The target was the ribosomal silencing factor RsfS from Thermotogota: MDGNIREIVKILYDKEAADIVLLDVSEVSNLTSYFVIATANSDPHMEALRDGILDFLEKHNVPVIYYDKGKGYDWMVIDCGYFIVHIFSNRGREFYALEDLWLNAKRYDVEEIISL

The starting antibody Fv, numbered sequentially along its heavy (H:) and light (L:) chains, was: VH: DVQLQESGPSLVKPSQTLSLTCSVTGDSITNGAWSWIRKFPGNRLEYMGYVNRYGRTVYNPSLKSRISITRDTSKNQYYLDLNSVTTEDTATYYCANLSRQYWGQGTLVTVSA VL: DIVLTQSPATLSVTPGNSVSLSCRASQSIRYNLHWYQQKSHESPRLLIKYAYQLLSGIPSRFRGRGRGTRFRLSINSVETEDFGMYFCQQRSKRTKTFGGGTKLEIK

Co-folded model of the target and the binder:
Amino acid sequence: MDGNIREIVKILYDKEAADIVLLDVSEVSNLTSYFVIATANSDPHMEALRDGILDFLEKHNVPVIYYDKGKGYDWMVIDCGYFIVHIFSNRGREFYALEDLWLNAKRYDVEEIISL
Amino acid sequence: DVQLQESGPSLVKPSQTLSLTCSVTGDSITNGAWSWIRKFPGNRLEYMGYVNRYGRTVYNPSLKSRISITRDTSKNQYYLDLNSVTTEDTATYYCANLSRQYWGQGTLVTVSA
Amino acid sequence: DIVLTQSPATLSVTPGNSVSLSCRASQSIRYNLHWYQQKSHESPRLLIKYAYQLLSGIPSRFRGRGRGTRFRLSINSVETEDFGMYFCQQRSKRTKTFGGGTKLEIK
């Protein structure tokens, strides 16, 4: 597992994101190799998670292909090519059910990711 | 191979503190989260809490006023202290790392006058 | 707190028959449910993680399903080695609570 992905998970953990999951989709997706998924408690919290990750990516020269700017999302993405970060509101996490599409992916929780 | 071994007294009097040690070999307790779980007579399991890689703890709210989980990284051990015990705390106590599925054998602690 | 309610409390079955065990959560835990088996005088053994992912070495007669608040563990063609206690555990919260258990016993 890539050191950048591990550090992003630590950022999410330290900023108290809920239900942090890493999916290895490399064998089941043509889009990317990893999804990092987390839930924010509020709009300001979602923005803080996004901005904290973007700051890390900039400082470590990790290319960002696309990210959702602004506020008021139920589902934000930060697309870094070989991985995509998904930040949901509580409502968005339940409504879009992203995990339902990837049941065959290897999945880790935050404690598994940090222990690796 | 990783091994977890619980140790401590098998008999504790009511109102005293139950103190257990988990000795870990084959892995470092500075990695991951290290838990205590207990099994009551009648086979009910209760998650008690953990200490994580940062030394922070999370406790079952039902125990929060009585429980302390600590560690000594130089000895590769972590500890359970449960204060003010009653006969209802009689159980088999396990140490475990749930993300790696390491479990101790369990140690029976009886709380009796 | 998340409360997990398992039913039935006891399930009697003749070897060769199939069974299904229920676990209900007091609020949605998505897929964050693990299933454990515990035989007498042994430590708990993880069978299924994240509702449906069978651990390596667990027989394919075990199957998990569900999401949200309702989960089931199925055992096709129960073998004598399968008798014992079965527990669900939620992993949605860091407190990682267990259900009350289902005892699977020989009829």

All structures and changes in binding were computed, not measured. Residues without a prefix belong to the target.

## Round 1: Three light-chain loops

The predicted effect of L:S28→D, L:Y52→D and L:R94→F on binding was strongly unfavorable. L:S28 had hydrogen-bonded to E94, L:Y52 had rested on L103 and bonded to its backbone, and L:R94 had lain against Y13. The variant could not be placed reliably, so repulsion between L:D28 and E94 was only a possibility. The starting Fv remained the working design.

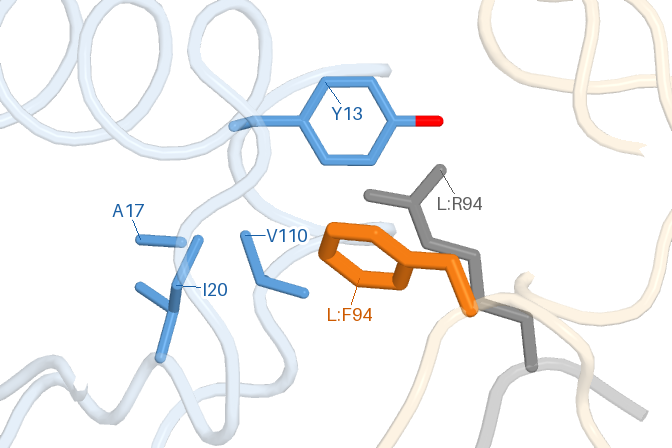
L:R94→F near Y13 and A17, with the old side chain gray, the new one orange and target residues blue. Only one of the repeated predictions is pictured each time, with dashes for its possible hydrogen bonds; the text goes by what most predictions agree on, which may be fewer bonds.

## Round 2: Two serines

Scoring H:S99→A with L:S92→K suggested essentially unchanged predicted binding, and neither was kept. Alanine extended the serine's packing on E112 to E111, while lysine grazed D19 from a previously unengaged position. These small additions apparently counted for little.

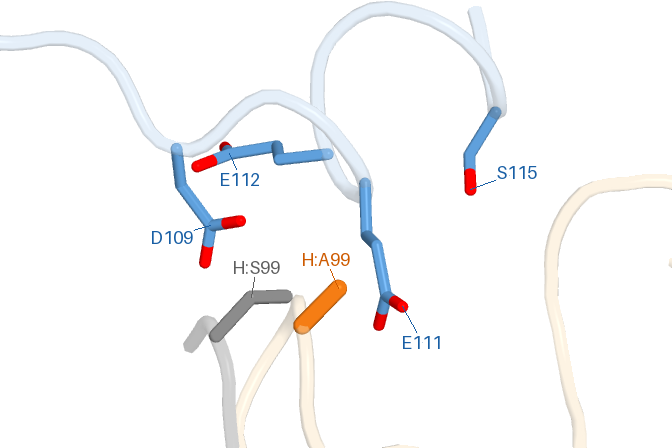
H:S99→A beside E111 and E112.

## Round 3: Arginines and tyrosines

Under H:R53→K, H:Y54→F, H:R100→H and L:Y31→M, predicted affinity fell sharply. The arginines had hydrogen-bonded to the backbone at I114 and S115, and H:Y54 had touched Y13. L:Y31 had covered E99, D100 and L103 and bonded to D100, which methionine could not do. No dependable pose emerged to show which loss mattered.

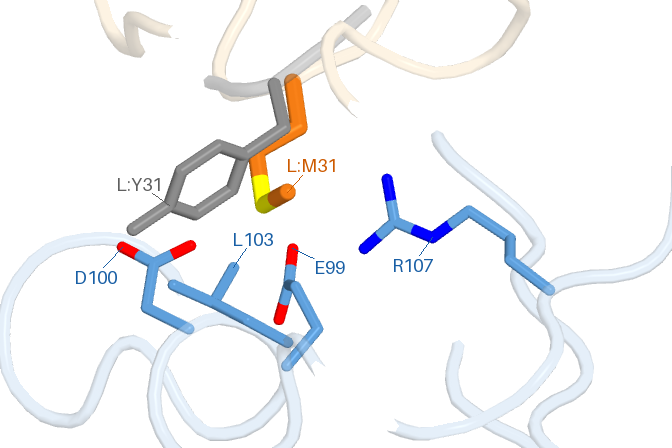
L:Y31→M with E99, D100 and L103.

## Round 4: Alanine, asparagine and tyrosine

Against the working design, H:A33→S, L:N32→I and L:Y52→P lost heavily on predicted binding. H:A33 had only brushed E111, but the light-chain mutations removed side chains that hydrogen-bonded to D19 and the L103 backbone. Proline may also have distorted its loop, though the model was too uncertain to tell.

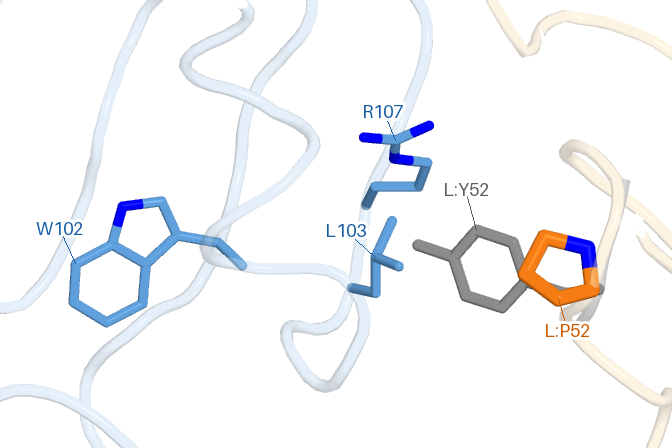
L:Y52→P near W102 and L103, overlaid on the earlier design's pose.

## Round 5: Three tyrosines

For H:Y50→H, L:Y31→L and L:Y52→M, the computed effect on binding was unfavorable, with no trustworthy placement. H:Y50 had skimmed Y13 and E111. Leucine and methionine preserved hydrophobic character near L103 but lacked tyrosine's ring and hydroxyl, a plausible cost beside D100.

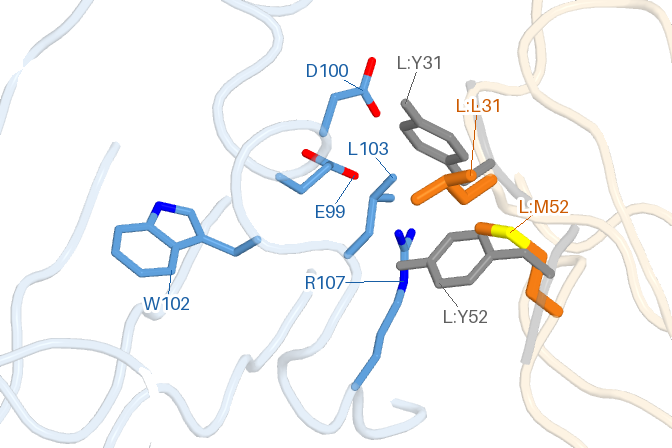
L:Y31→L and L:Y52→M around D100 and L103.

## Round 6: The pair beside L103

Modelling L:Y31→F with L:Y52→I suggested much poorer binding and left the pose unresolved. Phenylalanine retained the ring but not the hydroxyl that bonded to D100, while isoleucine gave up the bond to the L103 backbone. Hydrophobic bulk alone seemed insufficient for this pair, although their effects were not separated.

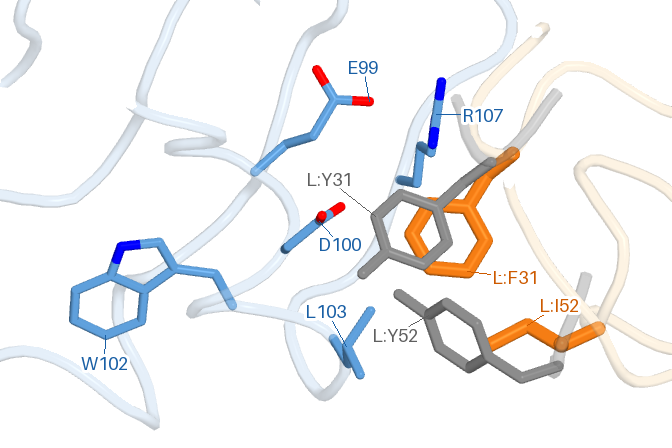
L:Y31→F and L:Y52→I with E99, D100 and L103.

## Round 7: Two heavy-chain positions

With H:G32→H and H:Y50→L, expected affinity went down. The glycine had made only glancing contact with S115, and the tyrosine with Y13 and E111. Such faint contacts did not explain the decline, and the variant's own could not be established.

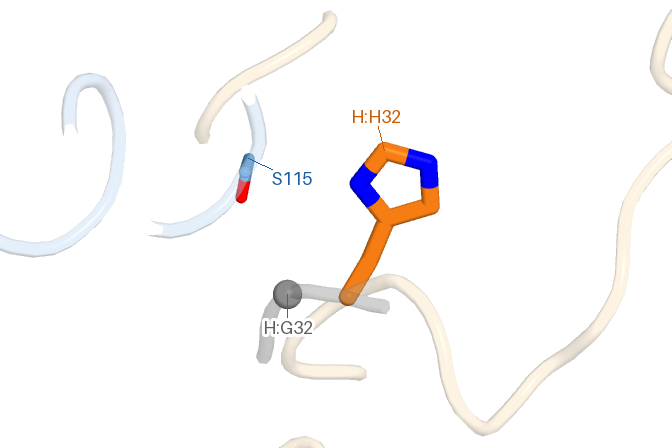
H:G32→H beside S115, superimposed on the earlier design's pose.

## Round 8: Two charges and a hydroxyl

Compared with the working design, H:R53→V, L:Y31→F and L:K96→I were predicted to lose badly on binding. The original side chains had supplied hydrogen bonds to the I114 backbone and D100, and a salt bridge to E111, respectively. No reliable pose was found, but none of these nonpolar replacements could supply such bonds.

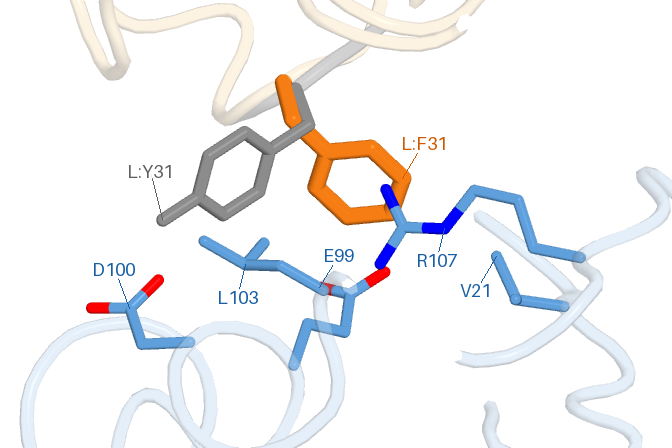
L:Y31→F near D100 and L103, laid onto the earlier design's pose.

## Round 9: Positions in both chains

The modelled effect of H:A33→F, L:Q53→M and L:S92→K on binding was strongly favorable, and all three entered the working design. Where alanine had scarcely reached E111, phenylalanine packed against Y13, E111 and I114. Methionine exchanged a hydrogen bond to the A105 backbone for packing on R107, and lysine again grazed D19. Elsewhere, H:Y50 gained a hydrogen bond to Y13 and H:N31 one to the S115 backbone, while L:N32 lost its bond to D19.

Filling the space between aromatic Y13 and aliphatic I114 with a ring offered a plausible explanation, but that mutation was not tested alone.

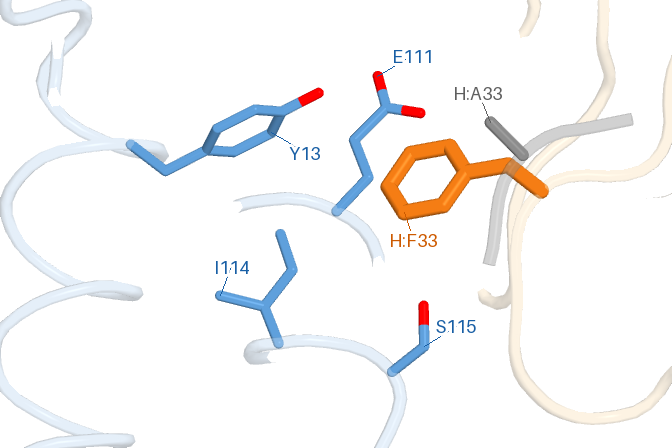
H:A33→F among Y13, E111 and I114.

## Round 10: Three arginines and a tyrosine

Scoring H:R100→G, L:R30→I, L:Y52→P and L:R94→E suggested far weaker predicted binding, without a credible pose. H:R100 had no stable contact by then, but L:R30 had formed a salt bridge with E94, L:Y52 had held L103, and L:R94 had bonded to the Y13 backbone. Removing so much positive charge probably suited this largely acidic surface poorly.

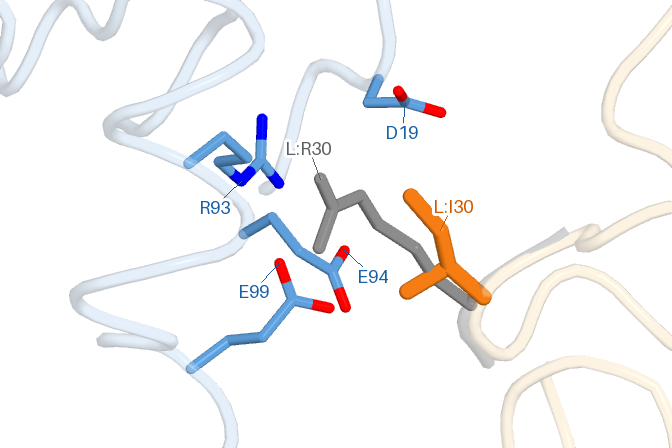
L:R30→I with D19, R93 and E94, overlaid on the earlier design's pose.

## Round 11: A glycine and a tyrosine

Under H:G32→A and L:Y50→I, computed affinity dropped steeply. Isoleucine still leaned on R107 but lost the tyrosine's packing and hydrogen bond with D109. Alanine, like glycine, hardly met S115, yet neighboring H:N31 let go of that residue. The salt bridge from L:R30 to E94 also disappeared, so the damage may have spread beyond the mutated sites.

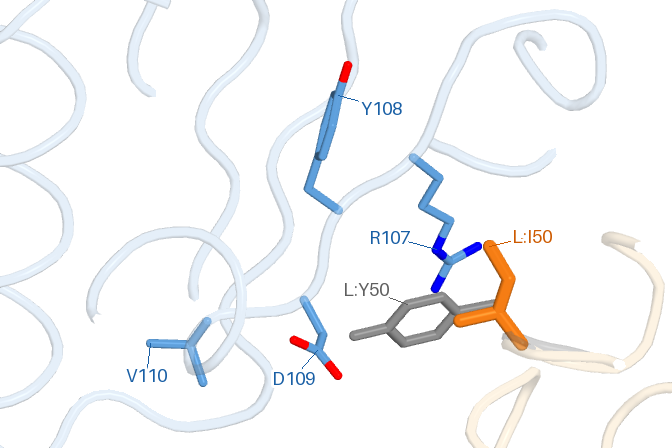
L:Y50→I beside R107 and D109.

## Round 12: Branched side chains and a charge reversal

Against the working design, H:F33→I, H:S99→I, L:Y50→V and L:K92→E lost by a wide margin on predicted binding. The set removed the rings lying on Y13 and R107, added bulk near E111 and E112, and introduced an acid near D19. Any of these could have hurt, and the variant's placement was too doubtful to choose among them.

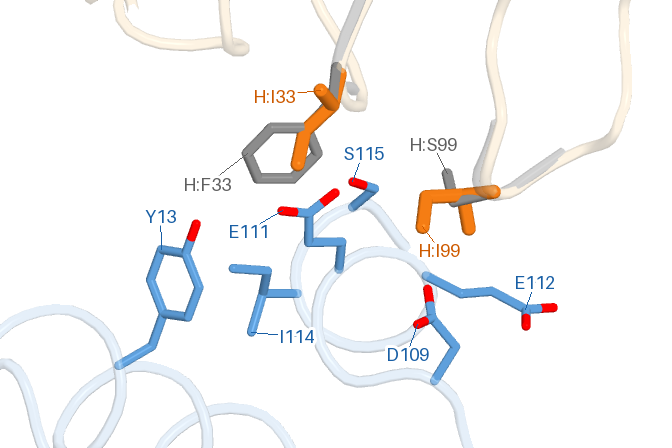
H:S99→I and H:F33→I near Y13, E111 and E112, superimposed on the earlier design's pose.

## Round 13: Around I114

For H:G32→A, H:F33→L and H:R53→E, the predicted effect on binding was very unfavorable. Leucine kept Y13 and E111 but no longer reached I114. Glutamate only skirted K10 and I114, where arginine had packed on the former and bonded to the latter's backbone. Alanine remained marginal at S115, which H:N31 again released. Close fit may have mattered more than offering K10 an opposite charge.

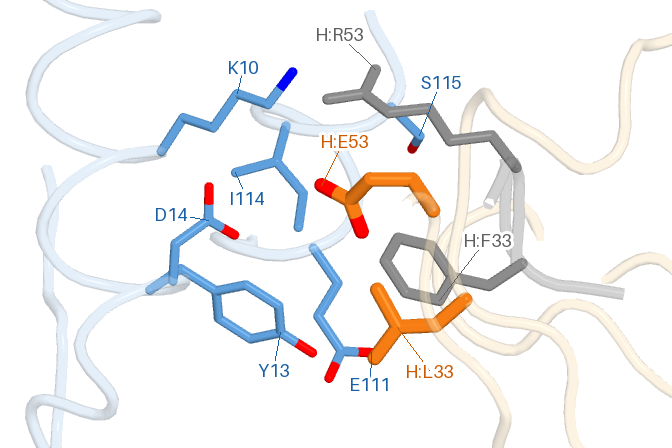
H:F33→L and H:R53→E with K10, Y13 and I114.

## Round 14: Hydrophobic and aromatic replacements

Modelling H:Y50→M, L:M53→Y, L:R91→I and L:K92→F suggested poorer binding. L:Y53 kept R107 and added a hydrogen bond to the L103 backbone, and L:F92 settled against D19. However, H:M50 lost the hydrogen bond to Y13 and L:I91 the salt bridge to D109. Those polar losses may have outweighed the gains.

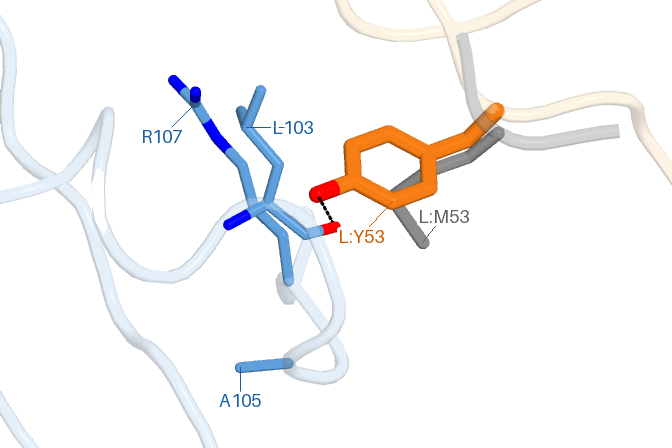
L:M53→Y near L103, A105 and R107.

## Round 15: Across three loops

With H:R53→Y, H:S99→A, L:Y52→R and L:L55→E, predicted affinity went up, and all four joined the working design. H:Y53 packed against K10, Y13 and I114 and hydrogen-bonded to D14, plausibly relieving the arginine's repulsion from K10 while preserving close contact.

H:A99 retained E111 and E112, L:R52 stayed on L103 without the backbone bond, and position L:55 remained unengaged. Tyrosine at L:52 was therefore dispensable in this combination, though no single mutation could be credited with the gain.

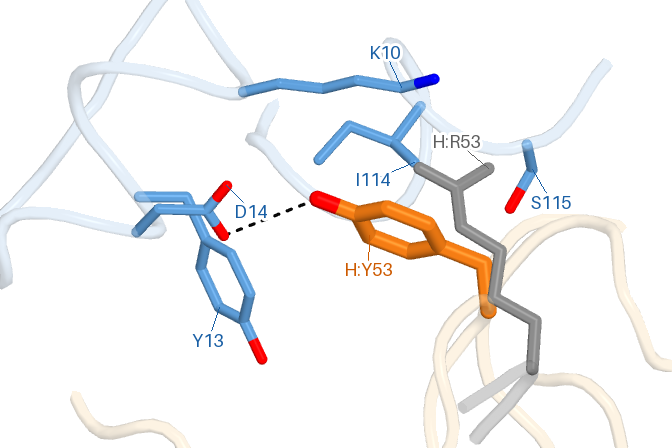
H:R53→Y among K10, Y13, D14 and I114.

## Round 16: An asparagine and an alanine

Against the working design, H:N52→D with L:A51→V won on predicted binding, and both were carried forward. Aspartate kept the asparagine's hydrogen bond to Y13 and added packing there, while L:V51, like alanine, made no lasting contact. H:R56 gained a salt bridge to D14 and L:M53 reached K106, although H:Y54 lost a bond to D14. A carboxylate is a good acceptor for a tyrosine hydroxyl, but small loop adjustments could equally have contributed.

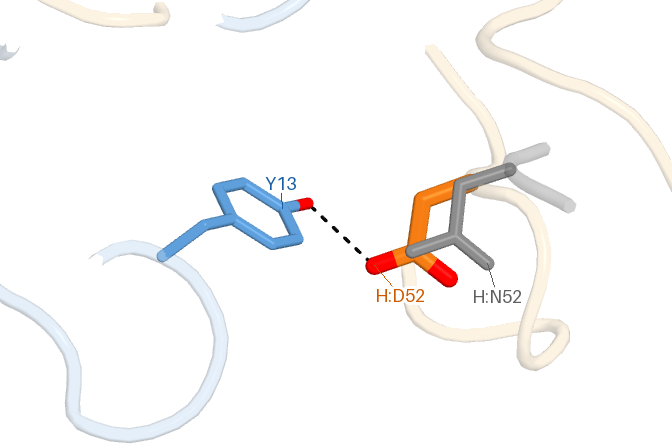
H:N52→D beside Y13.

## Round 17: Three light-chain positions

The computed effect of L:Y50→Q, L:M53→Q and L:T95→A on binding was favorable, and the set was kept. Tyrosine had spanned R107 to D109, whereas L:Q50 packed on and hydrogen-bonded to R107. The restored L:Q53 retained methionine's packing on K106 and R107 and added a bond to the R107 backbone. Position L:95 still lacked a stable contact, while L:R91 gained a salt bridge to E111. Glutamine's ability both to pack and to hydrogen-bond may have suited this exposed strand.

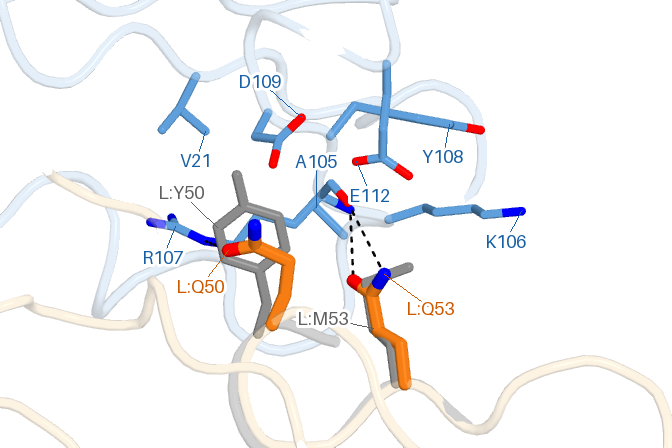
L:Y50→Q and L:M53→Q along K106, R107 and D109.

## The resulting design

The round 17 design was the best overall, with predicted binding far better than at the start and a confidently modelled interface: VH: DVQLQESGPSLVKPSQTLSLTCSVTGDSITNGFWSWIRKFPGNRLEYMGYVDYYGRTVYNPSLKSRISITRDTSKNQYYLDLNSVTTEDTATYYCANLARQYWGQGTLVTVSA VL: DIVLTQSPATLSVTPGNSVSLSCRASQSIRYNLHWYQQKSHESPRLLIKQVRQLESGIPSRFRGRGRGTRFRLSINSVETEDFGMYFCQQRKKRAKTFGGGTKLEIK

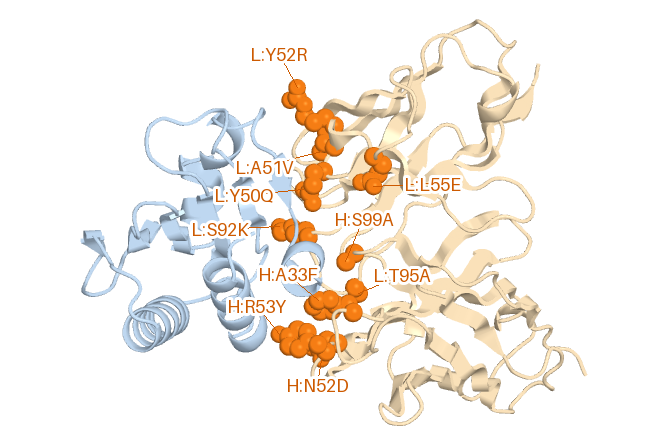
The final complex, with the target pale blue, the binder pale orange and side chains differing from the start as orange spheres.

## What RsfS wanted from a binder

Around Y13 and I114, the predictions favored aromatic rings at H:33 and H:53, supported by hydrogen bonds from H:Y50 and H:D52 to Y13. Along K106 and R107, they favored neutral, hydrogen-bonding glutamines at L:50 and L:53. The acidic residues were met by positive side chains: H:R56 at D14, L:R30 at D19 and E99, L:R67 at D100, L:R91 at D109 and E111, L:K96 at E111, and L:K49 at E112. L:Y31 and L:N32 supplied hydrogen bonds to D100 and D19.

The predictions disfavored combinations that replaced L:Y31, put aliphatic residues in place of H:F33 or at L:50, or exchanged salt-bridging residues for hydrophobic ones. Because every round changed several positions, these preferences applied most securely to the combinations tested.